Shaping a nanobody against a BrnT family toxin

This site on a BrnT family toxin, from an Omnitrophica bacterium, poses a problem of mixed chemistry. Along a helix and its neighbouring loops, acidic and basic side chains lie among tryptophans, an isoleucine and a proline. A binder has to cover the oily surfaces while leaving the charges either a partner or access to water.

The target sequence, possibly one domain of the protein, is: MRIKGFDWNRWNIEHIDRHSVTPQEVEEACYNQPISRKTKNGLYIVYGQTDAGRYLFIVVRYNPQGIVYVITARIMTKKEQIYYHKRR

The starting binder, a 120-residue nanobody, is: QVQLQESGGGLVQPGGSLRLSCAASGSTSSIAIEGWYRQDPGKGRELVALITKGGGLVYAGSVKGRFTISRDNAKNTVYLEMSSLKPEDTAVYYCNAFVRIAEEVFEDFWGQGTQVTVSS

All structures and binding outcomes here are computed, and none comes from an experiment. Residues are numbered sequentially along each chain, not by an antibody scheme. Every edit is in the binder, and each design is built on and compared with the reference, the best design so far.

1. What does p.Thr52Lys in CDR2 do to the starting design? Prediction: It is expected to hurt badly. Thr52 packs against the target's Asp17 and hydrogen bonds to it, whereas the lysine design has no reliable modelled pose. Lysine complements aspartate in charge, but its long chain probably fits poorly where a short hydroxyl side chain already reaches. Thr52 stays.

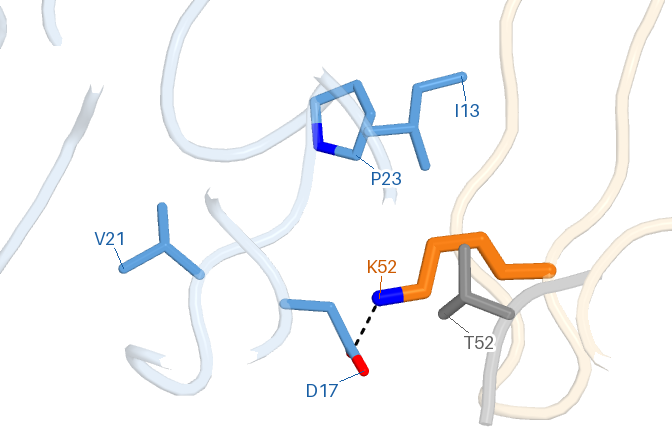
The p.Thr52Lys edit near target Ile13, Asp17, Val21 and Pro23, with the old side chain gray, the new one orange and target residues blue. Throughout, dashed lines are the polar contacts of just the one model drawn; the text goes by what most predictions agree on, which may be fewer bonds.

2. How does p.Asp108Glu in CDR3 fare? Prediction: This design is predicted to bind more weakly. Asp108 forms a salt bridge with the target's Arg10, and with glutamate the complex cannot be placed with confidence. The charge is unchanged, which suggests that the extra methylene puts the carboxylate in a less useful spot. The reference keeps Asp108.

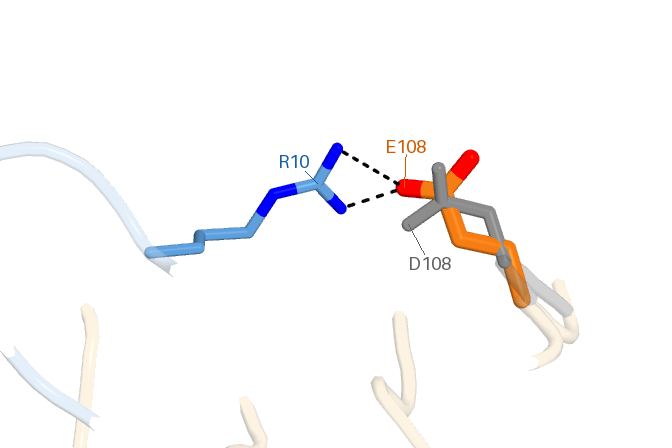
The p.Asp108Glu edit beside target Arg10.

3. What follows from p.Gly56Ala in CDR2? Prediction: The edit is predicted to strengthen binding. Glycine only grazes the target's Thr22, while alanine packs against it. The added methyl group plausibly fills a small gap at little cost in flexibility. This design becomes the reference.

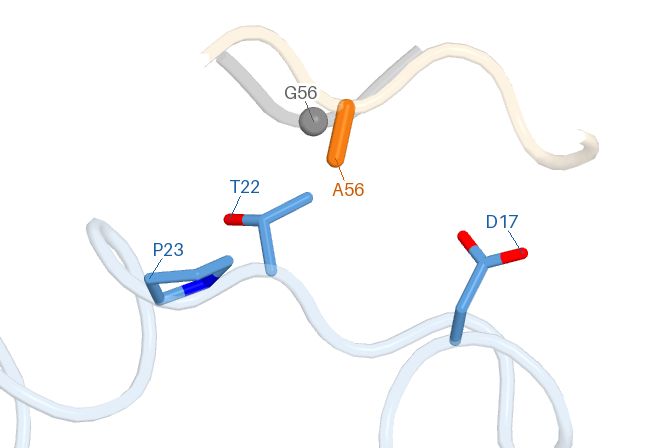
The p.Gly56Ala edit with target Asp17, Thr22 and Pro23.

4. What is the effect of p.Phe98Asp in CDR3? Prediction: It is predicted to weaken binding greatly. Phe98 lies against the target's Arg10 and Trp11, and no convincing pose emerges with aspartate. An acid could in principle pair with the arginine, but it gives up a broad nonpolar face and is probably costly to shield from water. Phe98 is retained.

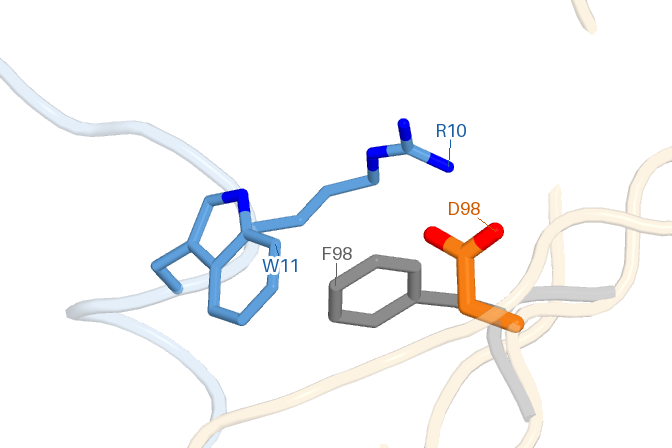
The p.Phe98Asp variant laid onto the earlier design's pose, with target Arg10 and Trp11.

5. Does p.Gly54His in CDR2 make a difference? Prediction: Binding is expected to stay about the same. Gly54 hydrogen bonds through its backbone to the target's Asp17. Histidine keeps that bond, packs on Asp17 and adds hydrogen bonds to its side chain and backbone. These may only repay the cost of taking polar groups out of water. The reference is unchanged.

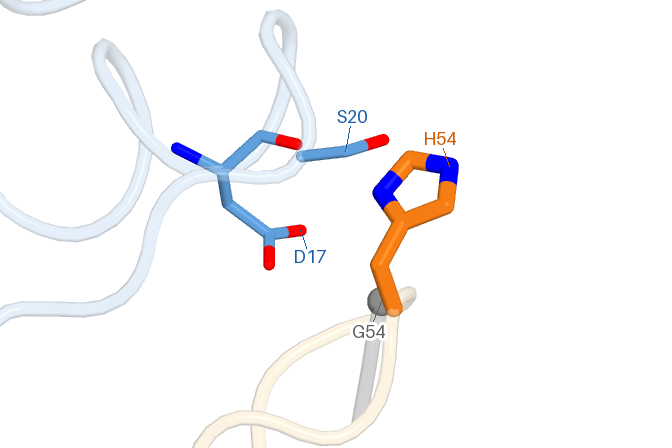
The p.Gly54His edit with target Asp17 and Ser20.

6. What happens when p.Gly54His and p.Ala56Glu in CDR2 join p.Asn96Asp in CDR3? Prediction: Together they are expected to hurt severely. In the reference, Gly54 bonds to target Asp17, Ala56 packs on target Thr22, and Asn96 hydrogen bonds to target Arg10. The edited design has no dependable pose. Since histidine alone is neutral, suspicion falls on the new acids or on the combination. None is kept.

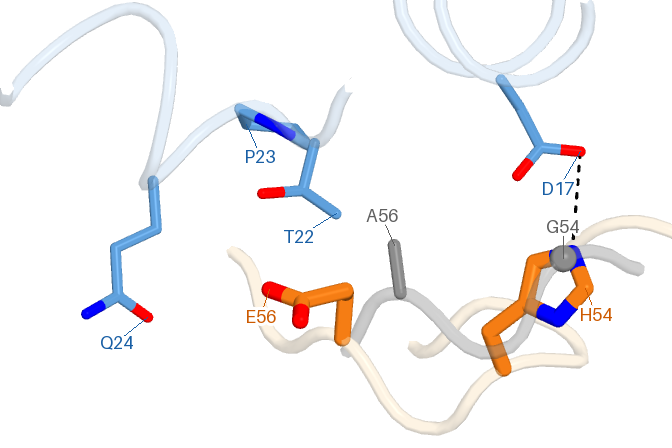
The p.Ala56Glu and p.Gly54His edits with target Asp17, Thr22, Pro23 and Gln24.

7. Where does p.Ala32Ser in CDR1 lead? Prediction: It is predicted to leave binding essentially unchanged. Alanine lightly brushes the target's Glu14, and serine packs against it. No hydrogen bond appears, so the hydroxyl seems to add little. Ala32 stays.

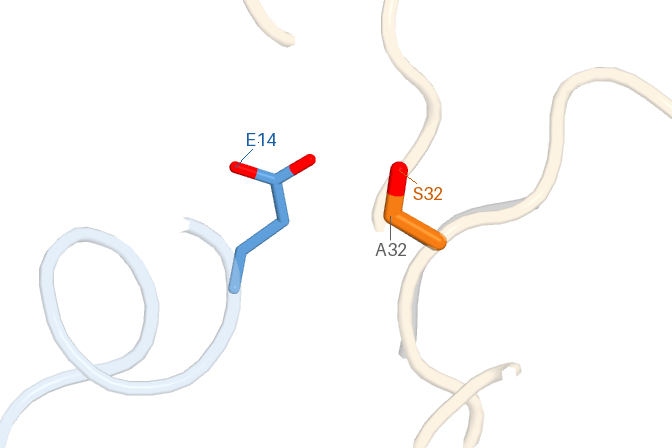
The p.Ala32Ser edit beside target Glu14.

8. What comes of combining p.Ile33Leu in CDR1, p.Val58Tyr in CDR2 and p.Ala102Gly in CDR3? Prediction: The design is predicted to bind more tightly. Val58 only skims the target's Ile13 and Pro23, whereas tyrosine packs on both and reaches target Trp8. Leu33 keeps isoleucine's contacts with target Arg10 and Glu14 but gives up Ile13. Position 102 has no lasting target contact before or after. Elsewhere, binder Leu50 gains packing on Arg10 and Ile13, and binder Phe98 on Glu14. A ring covering the nonpolar patch is an attractive explanation, but the edits are not separated here. All three enter the reference.

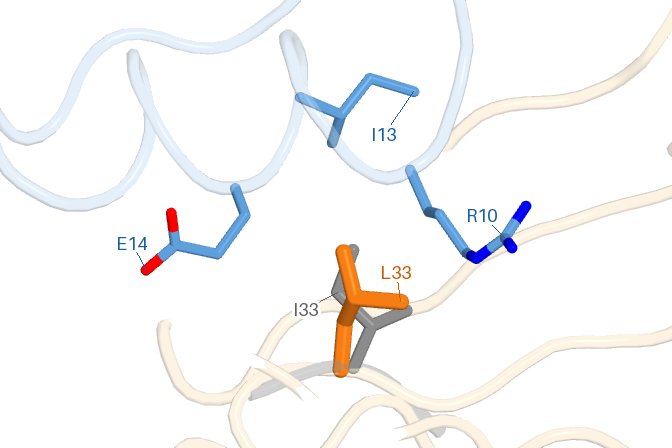
The p.Ile33Leu edit with target Arg10, Ile13 and Glu14.

9. How does the complex respond to p.Phe98Tyr in CDR3? Prediction: A large weakening of binding is expected. Phenylalanine packs on the target's Arg10, Trp11 and Glu14, but tyrosine holds only Arg10. Binder Leu50 also loses target Ile13, and binder Tyr58 loses target Pro23. The added hydroxyl may lack room, shifting the whole interface. The reference keeps Phe98.

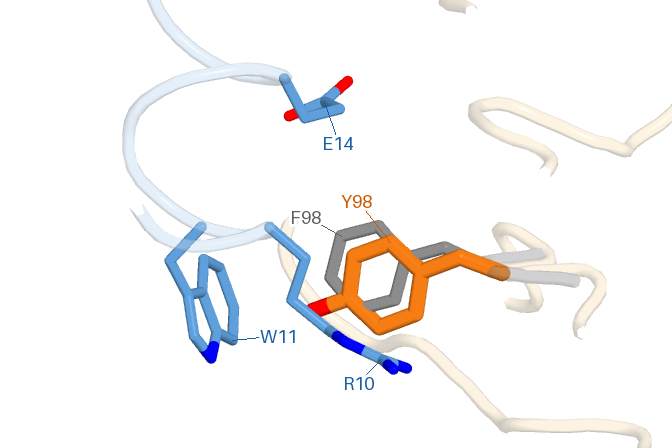
The p.Phe98Tyr edit with target Arg10, Trp11 and Glu14.

10. What does p.Leu50Ile in CDR2 bring? Prediction: It is expected to help. Both isomers pack on the target's Arg10 and Ile13, so the contacts do not explain the gain. Branching closer to the backbone might give a snugger or steadier fit. The Ile50 design is the new reference.

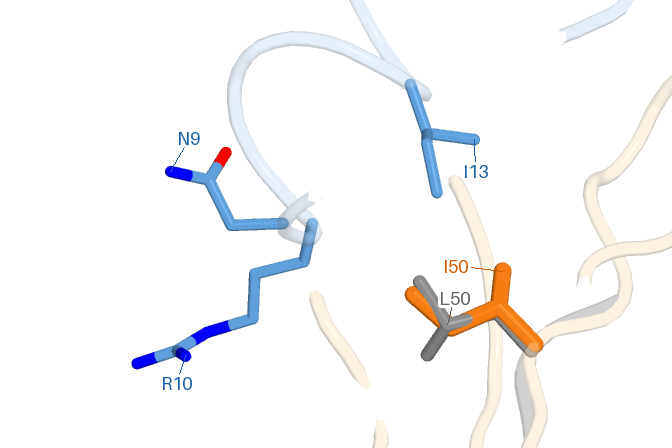
The p.Leu50Ile edit with target Asn9, Arg10 and Ile13.

11. What about p.Phe106Lys in CDR3? Prediction: The design is predicted to bind about as well as the reference. Phe106 packs on the target's Trp11 and Glu14. Lysine drops Trp11, keeps the Glu14 packing and forms a salt bridge with that acid, but it also sits near the positive target Arg18. Binder Glu104 loses both its salt bridge to Arg18 and its unfavorable closeness to Glu14. Gains and losses appear to cancel, and Phe106 stays.

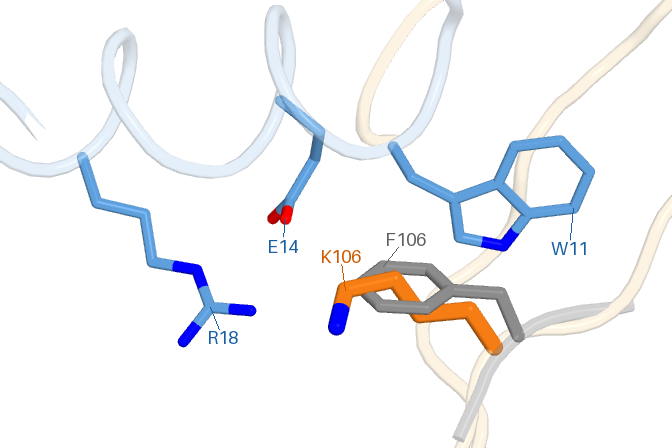
The p.Phe106Lys edit with target Trp11, Glu14 and Arg18.

12. How do p.Ala56Tyr in CDR2 and p.Phe98Leu and p.Phe106Leu in CDR3 act together? Prediction: They are predicted to weaken binding sharply. Tyr56 extends alanine's packing on target Thr22 to Pro23, while binder Tyr58 loses Pro23 and binder Ile50 loses target Ile13. Both leucines keep target Trp11 but lose Glu14, and Leu98 also loses Arg10. Binder Asn96 gains a hydrogen bond to Arg10, evidently too little to compensate. Smaller CDR3 side chains, crowding in CDR2 or both could be responsible. The reference stands.

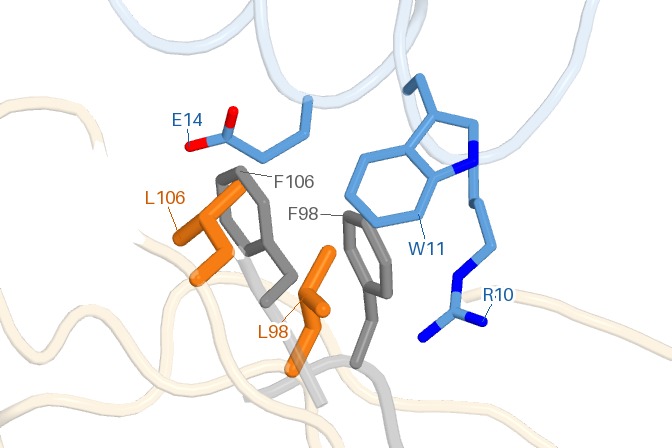
The p.Phe98Leu and p.Phe106Leu edits with target Arg10, Trp11 and Glu14.

13. What results from p.Ile50Leu, p.Gly54Ser and p.Ala56Gly, all in CDR2? Prediction: This design is predicted to bind much more weakly. Leu50 still packs on target Arg10 and Ile13, and Ser54 adds a hydrogen bond to target Asp17 alongside the backbone one. Gly56 gives up alanine's packing and merely grazes target Thr22 and Asp17. Two edits undo earlier predicted gains, which likely accounts for much of the drop. All are discarded.

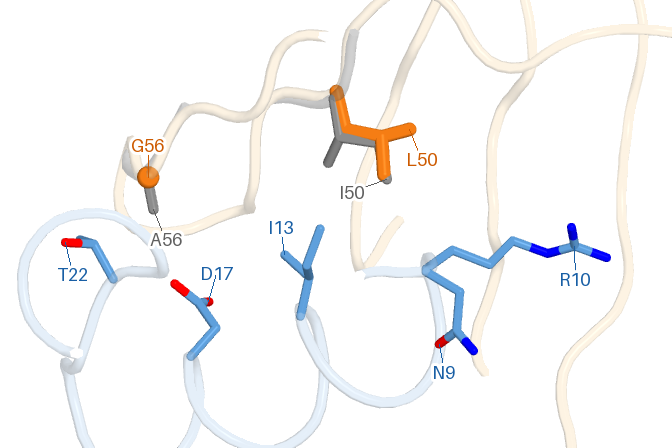
The p.Ile50Leu and p.Ala56Gly edits with target Asn9, Arg10, Ile13, Asp17 and Thr22.

14. What if p.Thr52Tyr in CDR2 accompanies p.Arg100Asp and p.Phe106Ile in CDR3? Prediction: The set is expected to hurt greatly, and it yields no trustworthy pose. It removes Thr52's hydrogen bond to target Asp17, Arg100's salt bridge to target Glu14, and Phe106's ring from target Trp11 and Glu14. Asp100 would ease the repulsion from target Arg18 but put an acid near Glu14, and tyrosine may be too bulky at 52. The causes cannot be separated, and the reference is unchanged.

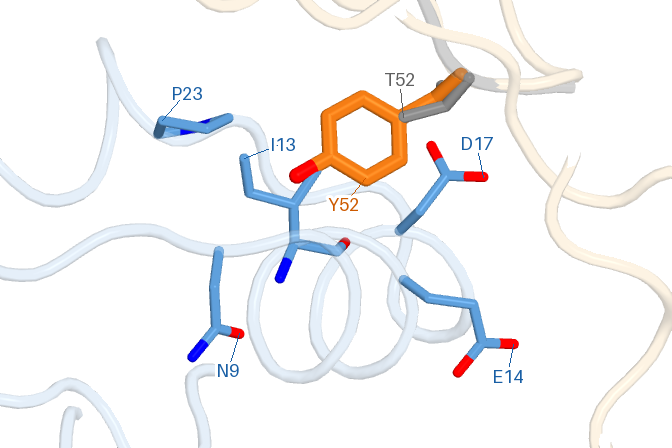
The p.Thr52Tyr variant laid onto the earlier design's pose, with target Asn9, Ile13, Glu14, Asp17 and Pro23.

15. How much does p.Tyr58Gly in CDR2 matter? Prediction: It is predicted to weaken binding substantially. Tyrosine covers the target's Trp8, Ile13 and Pro23, whereas glycine loses Trp8 and scarcely meets the other two. Binder Gly54 also loses its backbone bond to target Asp17, and a new salt bridge from binder Lys64 to target Glu27 does not make up the loss. This single edit supports the view that the ring anchors CDR2. Tyr58 stays.

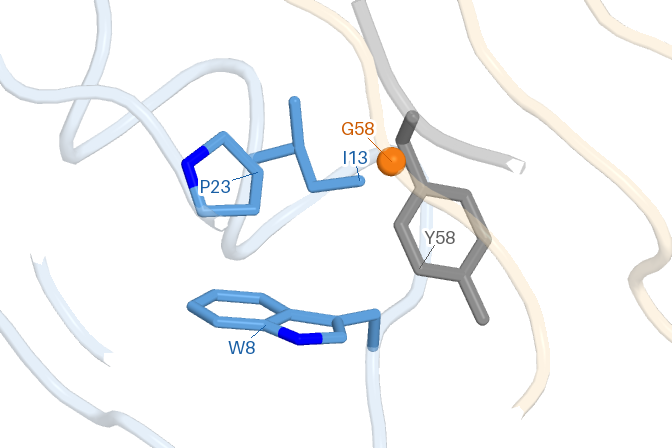
The p.Tyr58Gly edit with target Trp8, Ile13 and Pro23.

16. What does p.Gly54Ser in CDR2 do by itself? Prediction: No real change in binding is expected. Serine trades glycine's backbone hydrogen bond to target Asp17 for one from its side chain, apparently an even exchange. This points to the two reversions as the likelier trouble in design 13. Gly54 remains.

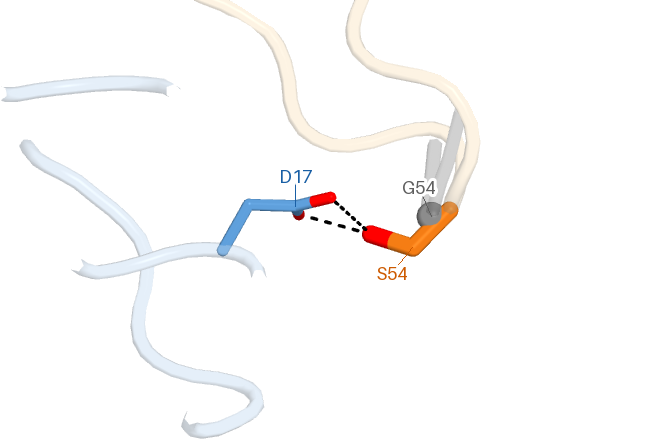
The p.Gly54Ser edit beside target Asp17.

17. How does a design with p.Leu33Tyr in CDR1, p.Tyr58Leu in CDR2 and p.Arg100Ala in CDR3 compare? Prediction: It is predicted to bind far more weakly, with no credible pose. Tyr33 adds bulk where leucine fits against target Arg10 and Glu14. Leu58 removes the ring from target Trp8, Ile13 and Pro23, and Ala100 cannot form arginine's salt bridge to Glu14. Any of these could contribute, and none is adopted.

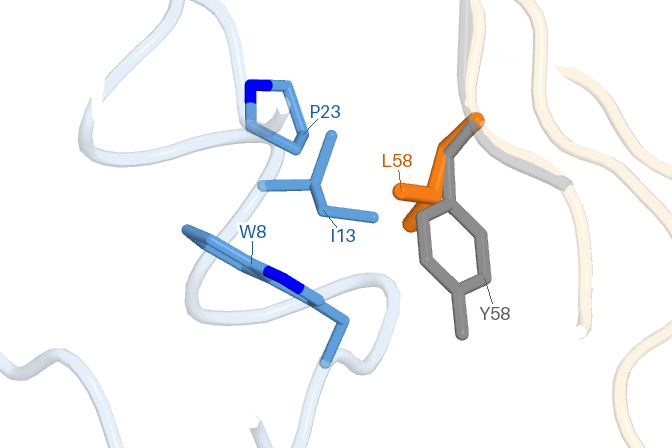
The p.Tyr58Leu variant laid onto the earlier design's pose, with target Trp8, Ile13 and Pro23.

18. What is the result of p.Leu33Gln in CDR1, p.Gly54Ala in CDR2 and p.Phe98Ile in CDR3? Prediction: They are expected to hurt considerably. Gln33 keeps packing on target Arg10 and hydrogen bonds to its backbone, but loses target Glu14. Ala54 lacks glycine's bond to target Asp17, and Ile98 holds target Trp11 and Glu14 but loses Arg10. Binder Glu103 gains a backbone hydrogen bond to target Arg18, and binder Asp108 packs on Trp11, without rescuing the design. The drop fits the other Phe98 replacements, though that edit is not isolated here. The reference stands.

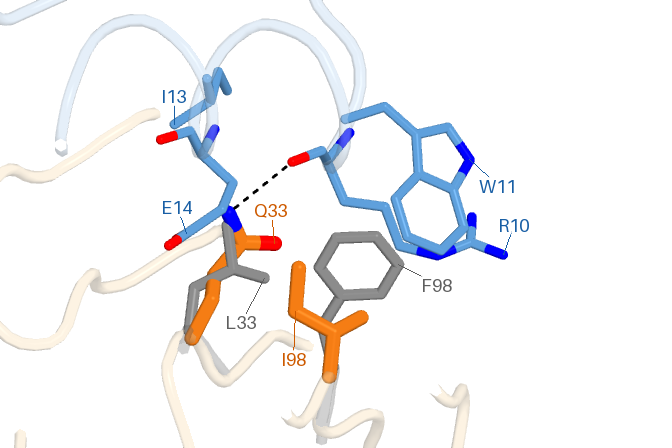
The p.Leu33Gln and p.Phe98Ile edits with target Arg10, Trp11, Ile13 and Glu14.

The best design overall is design 10, which carries p.Ile33Leu, p.Leu50Ile, p.Gly56Ala, p.Val58Tyr and p.Ala102Gly. Its interface is modelled with confidence, and it is predicted to bind much more tightly than the starting nanobody.

Its sequence is: QVQLQESGGGLVQPGGSLRLSCAASGSTSSIALEGWYRQDPGKGRELVAIITKGGALYYAGSVKGRFTISRDNAKNTVYLEMSSLKPEDTAVYYCNAFVRIGEEVFEDFWGQGTQVTVSS

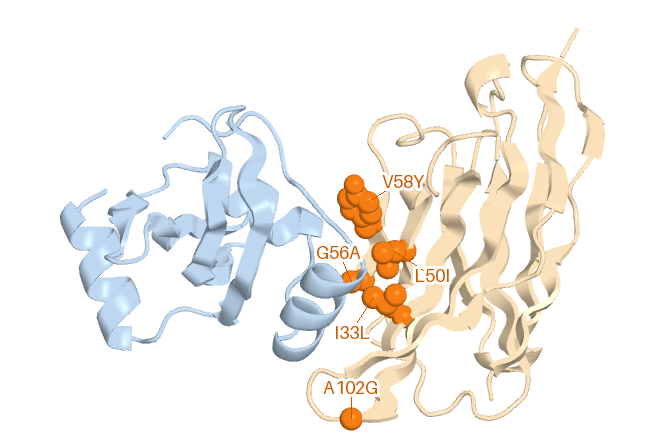
The whole final complex, with the target pale blue, the binder pale orange and the side chains that differ from the start as orange spheres.

What does this target want from a binder? The predictions favor closely fitted nonpolar packing. Phenylalanine at binder position 98 lies against target Arg10, Trp11 and Glu14, and tyrosine at 58 covers target Trp8, Ile13 and Pro23. Around them, isoleucine is preferred to leucine at 50, and alanine to glycine at 56. Leu33 adds packing, though its own contribution is never isolated.

The favored polar partners are short: binder Thr52 for target Asp17, and binder Asp108 for target Arg10. Binder Arg100 and Glu104 pair with target Glu14 and Arg18 respectively, but each also lies near a like charge, and neither is edited alone. There is some freedom at binder positions 32, 54 and 106, where the single edits add contacts without a predicted gain.

The predictions argue against replacing Phe98, even with tyrosine, stripping the ring from 58, or lengthening the side chains at 52 and 108. An extra hydrogen bond or a seemingly complementary charge is not expected to repay a loss of fit.